User: A tyrosine on a helix of dihydroneopterin aldolase from Azospirillaceae sits beside a beta strand and an acidic loop. How does a nanobody meet this site?

Target sequence: MNDQNLRILIKQVAVDLPLGVPPAATPCLFSLTLETDITGPFLGDTDDLHITIDYSRIVRHILQVLPGQGPFADAATVAEAVLVYVTAFDERITGQHLWMQAGHLELERNWRRGT

Starting nanobody: QVQLQESGGGLVMTGGSLRLSCAVSGRLSSDNPMAWFRQAPGKEREFVSGMIRGDLIEYSADSVKDRFTISRDKTKNTVYLQMNSLKPEDTAVYYCAAAATGTDLLAVYPELYDYWGQGTQVTVSS

Co-folded model of the target and the binder:
Amino acid sequence: MNDQNLRILIKQVAVDLPLGVPPAATPCLFSLTLETDITGPFLGDTDDLHITIDYSRIVRHILQVLPGQGPFADAATVAEAVLVYVTAFDERITGQHLWMQAGHLELERNWRRGT
Amino acid sequence: QVQLQESGGGLVMTGGSLRLSCAVSGRLSSDNPMAWFRQAPGKEREFVSGMIRGDLIEYSADSVKDRFTISRDKTKNTVYLQMNSLKPEDTAVYYCAAAATGTDLLAVYPELYDYWGQGTQVTVSS
Repeated sequence: MNDQNLRILIKQVAVDLPLGVPPAATPCLFSLTLETDITGPFLGDTDDLHITIDYSRIVRHILQVLPGQGPFADAATVAEAVLVYVTAFDERITGQHLWMQAGHLELERNWRRGT
Repeated sequence: QVQLQESGGGLVMTGGSLRLSCAVSGRLSSDNPMAWFRQAPGKEREFVSGMIRGDLIEYSADSVKDRFTISRDKTKNTVYLQMNSLKPEDTAVYYCAAAATGTDLLAVYPELYDYWGQGTQVTVSS
């Protein structure tokens, strides 16, 4: 019986976003580390709900949806938009580390469920 | 038509490191899911670490998440498992697996993988 929580790493997602005042297309780079509450016994014994959840939709959101939510005032505003989306994406995500680069600016954000 | 061959197993002391390799031959897209599984004596085969979308998304069992890293070298058509801070409970036969279809799903069940290597033994001594 497999008893495994998963860590998910999404690496180096690149997109141009409209940042600043006035807005300018700015190269941005994202990496996410997600801690989850997905366990092996549940995955193996009850159903395949965990295997049907497409975490690559987070990548598609950053690439295809996020640019249309701009323009963004600054990198911090972008980071908050990503955190809000990922936090709501799947209730089984219990923790999130976001690393982001916007132009030459680098920032990180952490989130944990119930804090 | 797709064949997987693991290598790099062996005997290592607690706290040591090993790097496993999985050579992929035949026609398999780099976007198809790849994973490492392991099976200890008397236990079921369990998921260790996997990747989808090439190496864009990696996922790992909590028991190994800070010690093991999956990676690939697309030019060599090879997938790796870097194993650090090894413990006796990591002793197992390690298997490389691949799915025949490109999917964005996280696959932790052995039955979701179509191709398997023959395994490589890792033994961690105290």

Expert: The binder's CDR2 and adjoining framework pair backbones with the target strand at Asn5, Arg7, Leu9 and Lys11, while CDR3 reaches that tyrosine, Tyr55, and the loop. Nanobody numbering is sequential, not an antibody scheme. All structures and binding effects here, however plausible, are computed rather than measured.

User: Round one makes three binder replacements: L56I, L106H and L112A. What happens?

Expert: Leu56 pairs backbones with target Lys11 and touches Val59, Leu106 rests against target Ile8 and Tyr55, and Leu112 has no stable partner. The variant ranks far worse, with no reliable pose. Polar histidine may suit that hydrophobic patch poorly, but no replacement is tested alone.

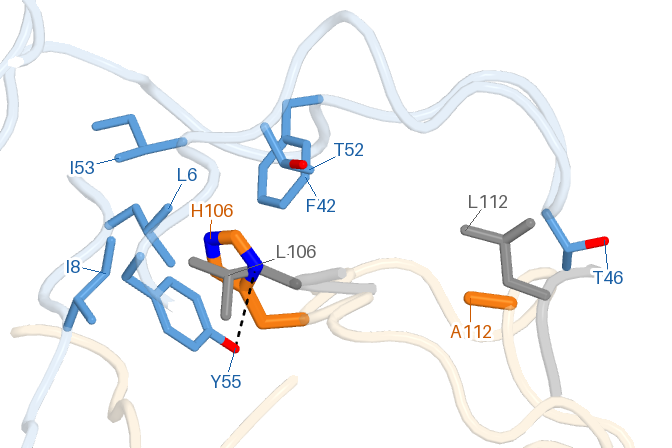
L106H and L112A near target Ile8, Phe42 and Tyr55, with old side chains gray, new ones orange and target residues blue. The close-ups each come from a single predicted structure, whose polar contacts are dashed; the text goes by what most predictions agree on, which may be fewer bonds.

User: What about L56F, E58D and V108I?

Expert: Besides Leu56, this alters Val108, which touches target Leu6, and Glu58, which pairs with target Leu9 and forms a salt bridge to Lys11. Predicted binding is reduced, and the placement is uncertain. Aspartate may be too short for the bridge, or the larger side chains may crowd the interface.

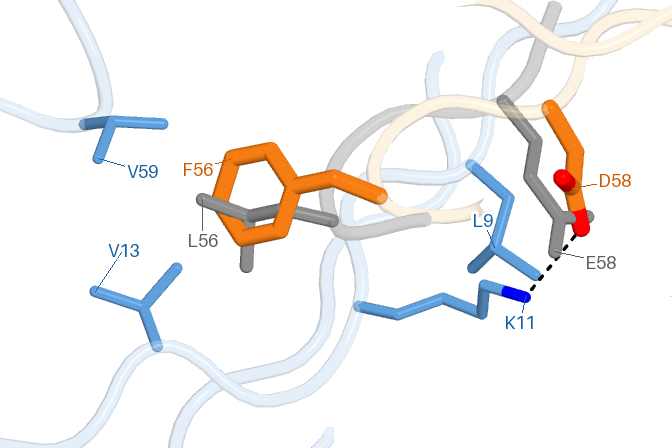
L56F and E58D beside target Leu9, Lys11 and Val59.

User: And L56V with D104S?

Expert: Leu56 again touches target Val59. Asp104, in CDR3, bonds to target Ser56 and Arg60 but sits near negatively charged Asp54. Predicted binding is essentially unchanged. Val56 keeps the backbone bond but loses Val59, while Ser104 hydrogen-bonds to target Asp54 and Ser56. Relief from repulsion may offset the lost salt bridge.

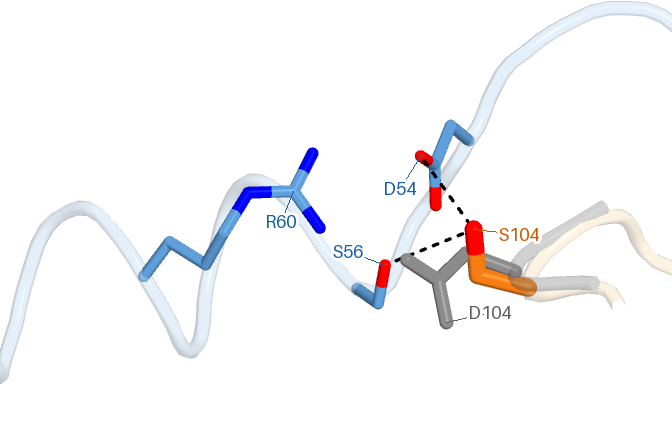
D104S with target Asp54, Ser56 and Arg60.

User: What does Y59W do alone?

Expert: Tyr59, in CDR2, lies against target Ile8. With tryptophan, predicted affinity is much lower and no dependable pose emerges. The larger ring probably cannot fit beside the paired strands.

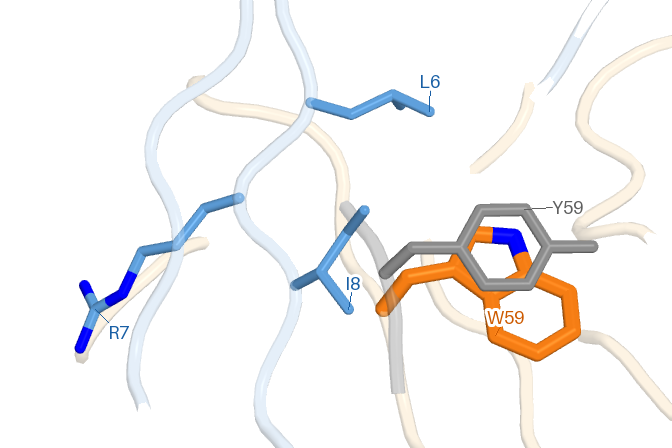
Y59W next to target Leu6, Arg7 and Ile8.

User: How do E58Y, L106I and A107V fare?

Expert: Glu58 bridges to target Lys11, Leu106 covers target Ile8 and Tyr55, and Ala107 makes no lasting contact. This variant is far inferior by the score and cannot be placed confidently. Losing the charge or branching close to the CDR3 backbone could be responsible.

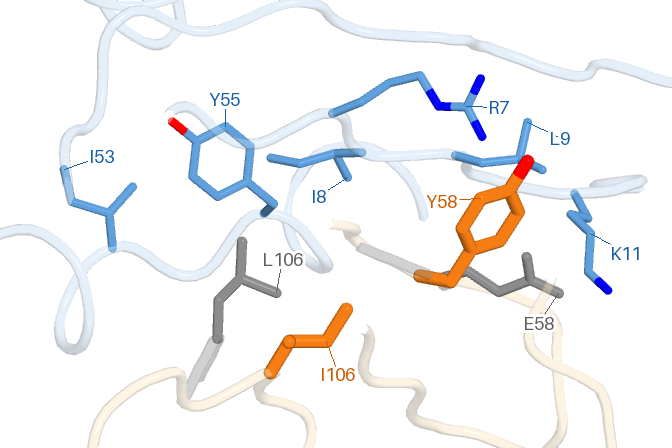
L106I and E58Y, overlaid on the earlier design's pose, near target Ile8, Lys11 and Tyr55.

User: Next come D55G, L105R and L112H.

Expert: In CDR2, Asp55 grazes target Lys11. In CDR3, Leu105 touches target Thr52 and Asp54, and Leu112 is free. Predicted binding is improved, making this the running best. Gly55 still grazes Lys11, Arg105 hydrogen-bonds to the backbone of target Thr52, and His112 meets target Leu49. Arginine plausibly suits this acidic surface, though the gain belongs to all three together.

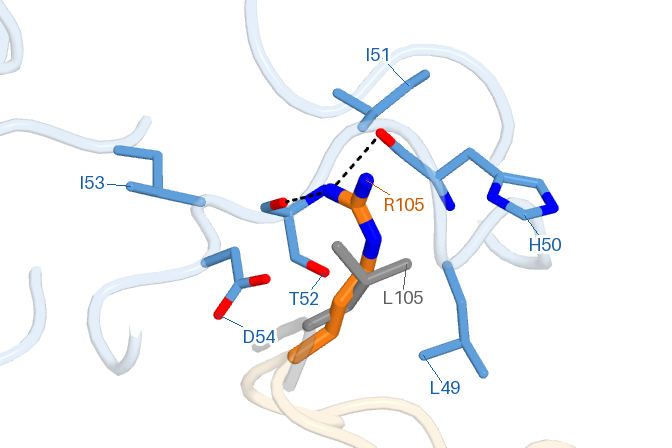
L105R beside target Thr52, Ile53 and Asp54.

User: What follows from R53D and E111R?

Expert: Both old residues face like charges: Arg53 in CDR2 is near target Arg60, and Glu111 in CDR3 is near target Asp47. The pair ranks about level with the running best. Asp53 brushes target Tyr55, and Arg111 bonds to the backbone of target Gly44. Neither forms a salt bridge, which may be why removing the repulsions achieves so little.

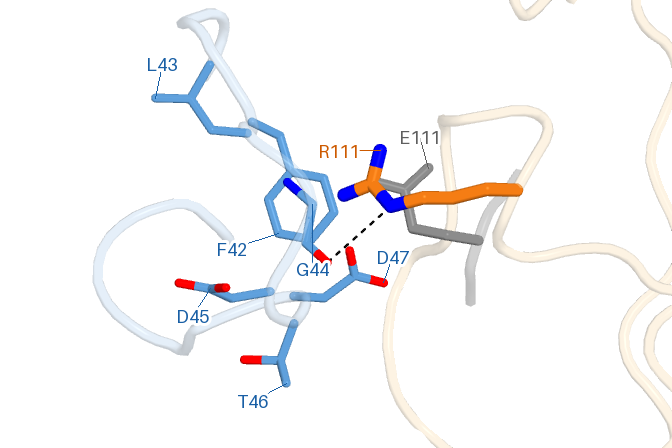
E111R by target Gly44, Asp45 and Asp47.

User: And H112M by itself?

Expert: His112 leans on target Leu49. Predicted affinity stays about the same. Methionine finds no steady partner, so that contact seems to contribute little.

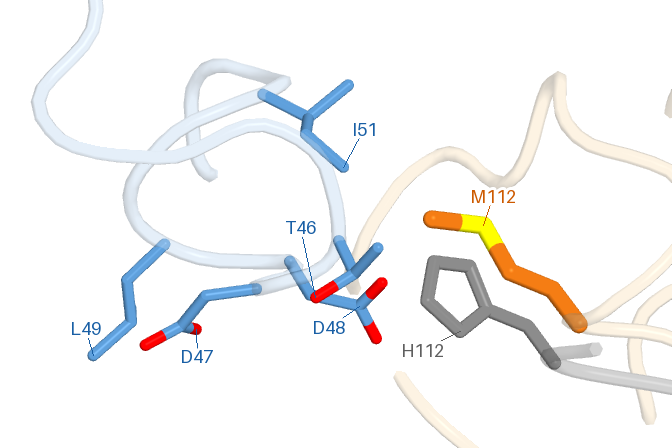
H112M near target Asp47, Asp48 and Leu49.

User: Suppose CDR3 takes L106Y, A107M and H112W.

Expert: Leu106 sits on target Ile8 and Tyr55, Ala107 skims target Leu49, and His112 rests on it. The variant is predicted to bind far more weakly, without a trustworthy pose. Three enlargements may overfill the interface. Every variant that changes Leu106 fares badly, though always with other replacements present.

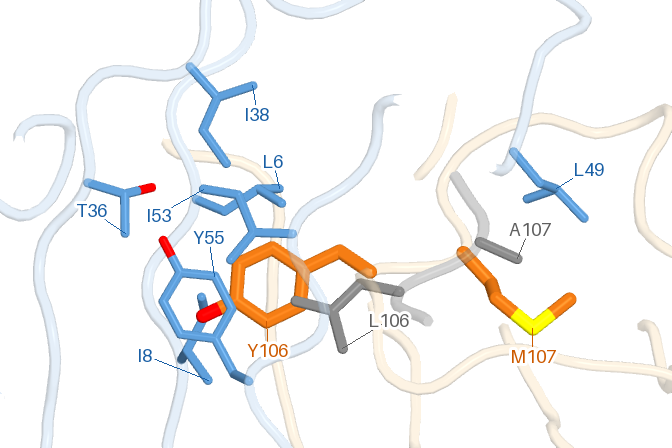
L106Y and A107M, overlaid on the earlier design's pose, near target Ile8, Leu49 and Tyr55.

User: What about I57F?

Expert: Ile57, in CDR2, contacts the target helix at Ser56 and Val59. Predicted binding is greatly reduced, and the pose is unresolved. A rigid ring may be the wrong shape for the space between strand and helix.

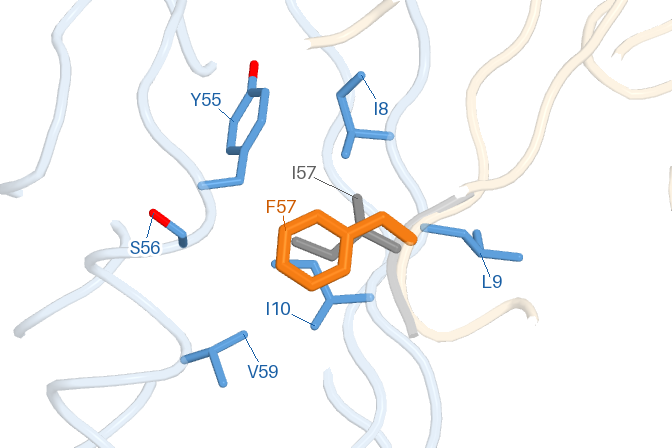
I57F among target Ile10, Tyr55, Ser56 and Val59.

User: What if R105G and H112G remove two side chains?

Expert: Arg105 bonds to the backbone of target Thr52, and His112 touches target Leu49. The score shows no real change. The glycines only brush target Ile53 and His50, respectively. Neither side chain appears essential here, which leaves the source of their round's earlier gain unclear.

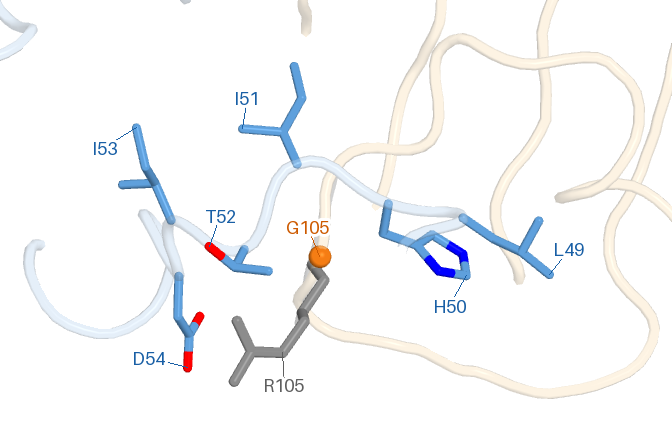
R105G alongside target Thr52, Ile53 and Asp54.

User: How does L56M do with E111R?

Expert: Leu56 contacts target Lys11 and Val59, while Glu111 faces the like charge of target Asp47. This design is predicted to bind more tightly and becomes the running best, retaining Gly55, Arg105 and His112. Met56 keeps both contacts. Arg111 now forms a salt bridge with target Asp47 and bonds to the Asp45 backbone, and binder Val108 and Tyr109 reach target Phe42. Charge matching probably helps, but E111R brings no gain alongside R53D, so context matters.

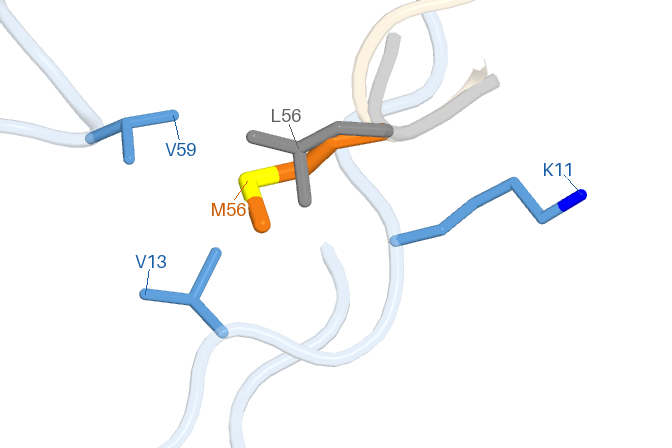
L56M with target Lys11, Val13 and Val59.

User: Then what does R111N do?

Expert: Arg111 engages target Asp45 and Asp47. With asparagine, the design ranks worse. Asn111 touches target Asp45 and bonds to the Thr46 backbone, but the salt bridge disappears and CDR2 contacts shift. This single replacement suggests that the acidic loop favors a long, positive side chain.

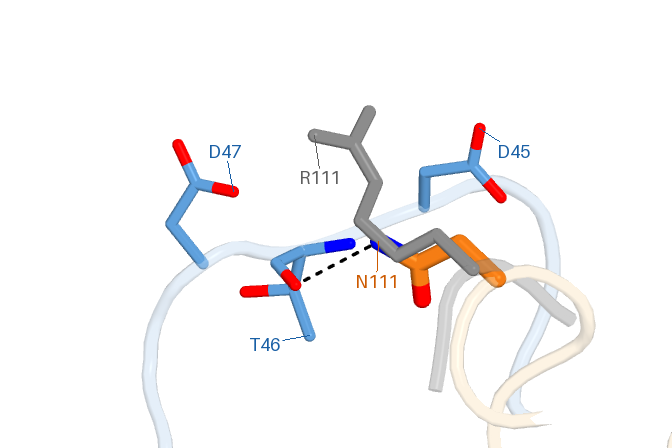
R111N against target Asp45, Thr46 and Asp47.

User: And I57L together with R111L?

Expert: Ile57 touches target Ser56 and Val59, and Arg111 bridges to target Asp47. Predicted affinity is far lower. Leu57 contacts target Ile8, Ile10 and Ser56, while Leu111 lies on target Asp45 and Thr46 without a bridge. The lost charge probably hurts again, and position 57 may be sensitive to shape, but their shares cannot be separated.

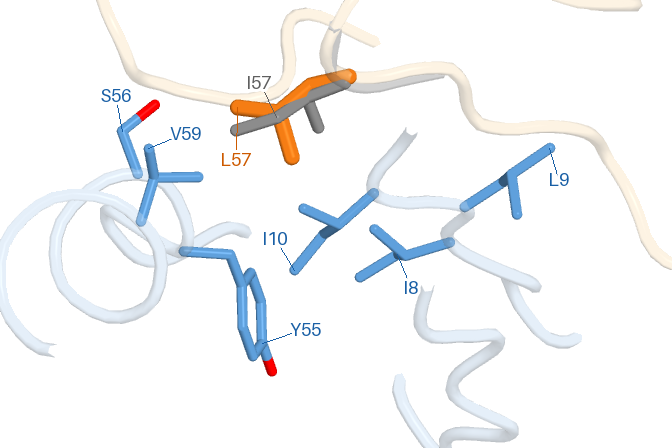
I57L among target Ile8, Ile10, Ser56 and Val59.

User: What happens with Y109L?

Expert: Tyr109, in CDR3, packs against target Phe42 and Thr46. The variant is inferior by the score. Leucine only skims target Leu43, Gly44 and Thr46, suggesting that the broad aromatic ring is needed to cover this loop.

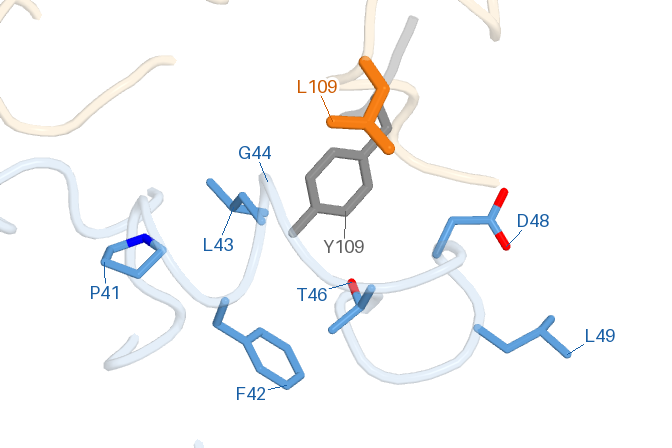
Y109L by target Phe42, Leu43 and Thr46.

User: And I52Q?

Expert: Ile52, in CDR2, has no consistent target contact. Predicted affinity is higher, and this becomes the running best. Gln52 both packs against target Tyr55 and hydrogen-bonds to it, probably because its amide can reach and pair with the tyrosine's polar groups. Binder Arg53 also moves onto Tyr55 and away from target Arg60.

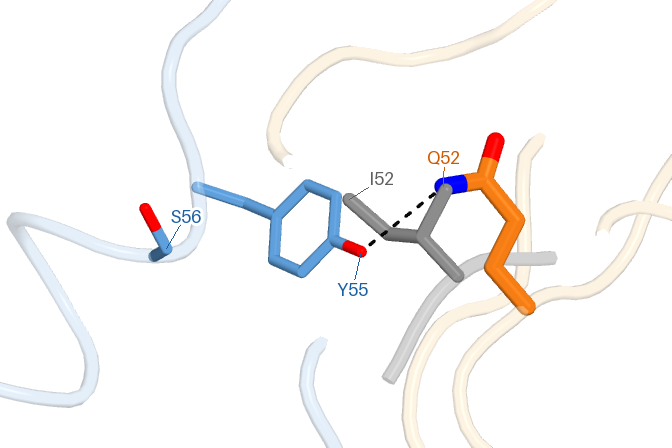
I52Q beside target Tyr55 and Ser56.

User: Which design is best overall?

Expert: That one, carrying I52Q, D55G, L56M, L105R, E111R and L112H. It ranks far better than the start, with a moderately confident predicted interface.

Final sequence: QVQLQESGGGLVMTGGSLRLSCAVSGRLSSDNPMAWFRQAPGKEREFVSGMQRGGMIEYSADSVKDRFTISRDKTKNTVYLQMNSLKPEDTAVYYCAAAATGTDRLAVYPRHYDYWGQGTQVTVSS

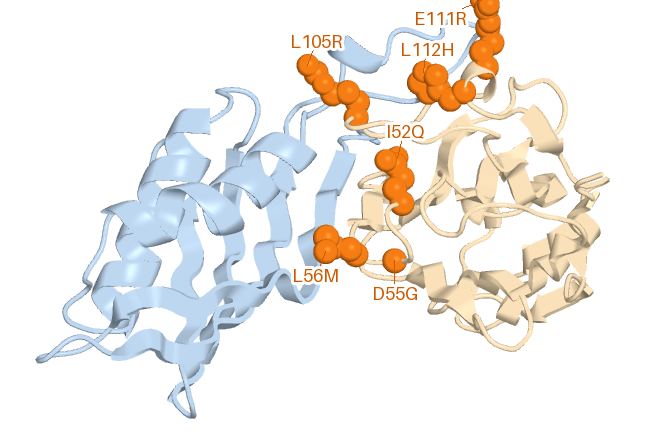
The final complex, with the target pale blue, the binder pale orange and side chains that differ from the start as orange spheres.

User: So what does this target want from a binder?

Expert: The predictions favor keeping the backbone pairing of binder residues 56, 58, 60 and 62 along the target strand. Salt bridges flank it, from binder Glu58, Lys65 and Asp66 to target Lys11, Glu35 and Arg7, respectively.

Around target Ile8 and Tyr55, they favor closely fitted side chains at binder Ile57, Tyr59 and Leu106, plus a hydrogen-bonding glutamine at 52. Along the target loop, they favor aromatic Tyr109 against Phe42 and positive Arg111 against Asp47. Binder positions 104, 105 and 112 appear more tolerant.

They disfavor larger rings at 57 and 59, leucine at 109 and neutral replacements for Arg111. Changing Glu58 or Leu106 also looks risky, though that evidence comes only from combined replacements.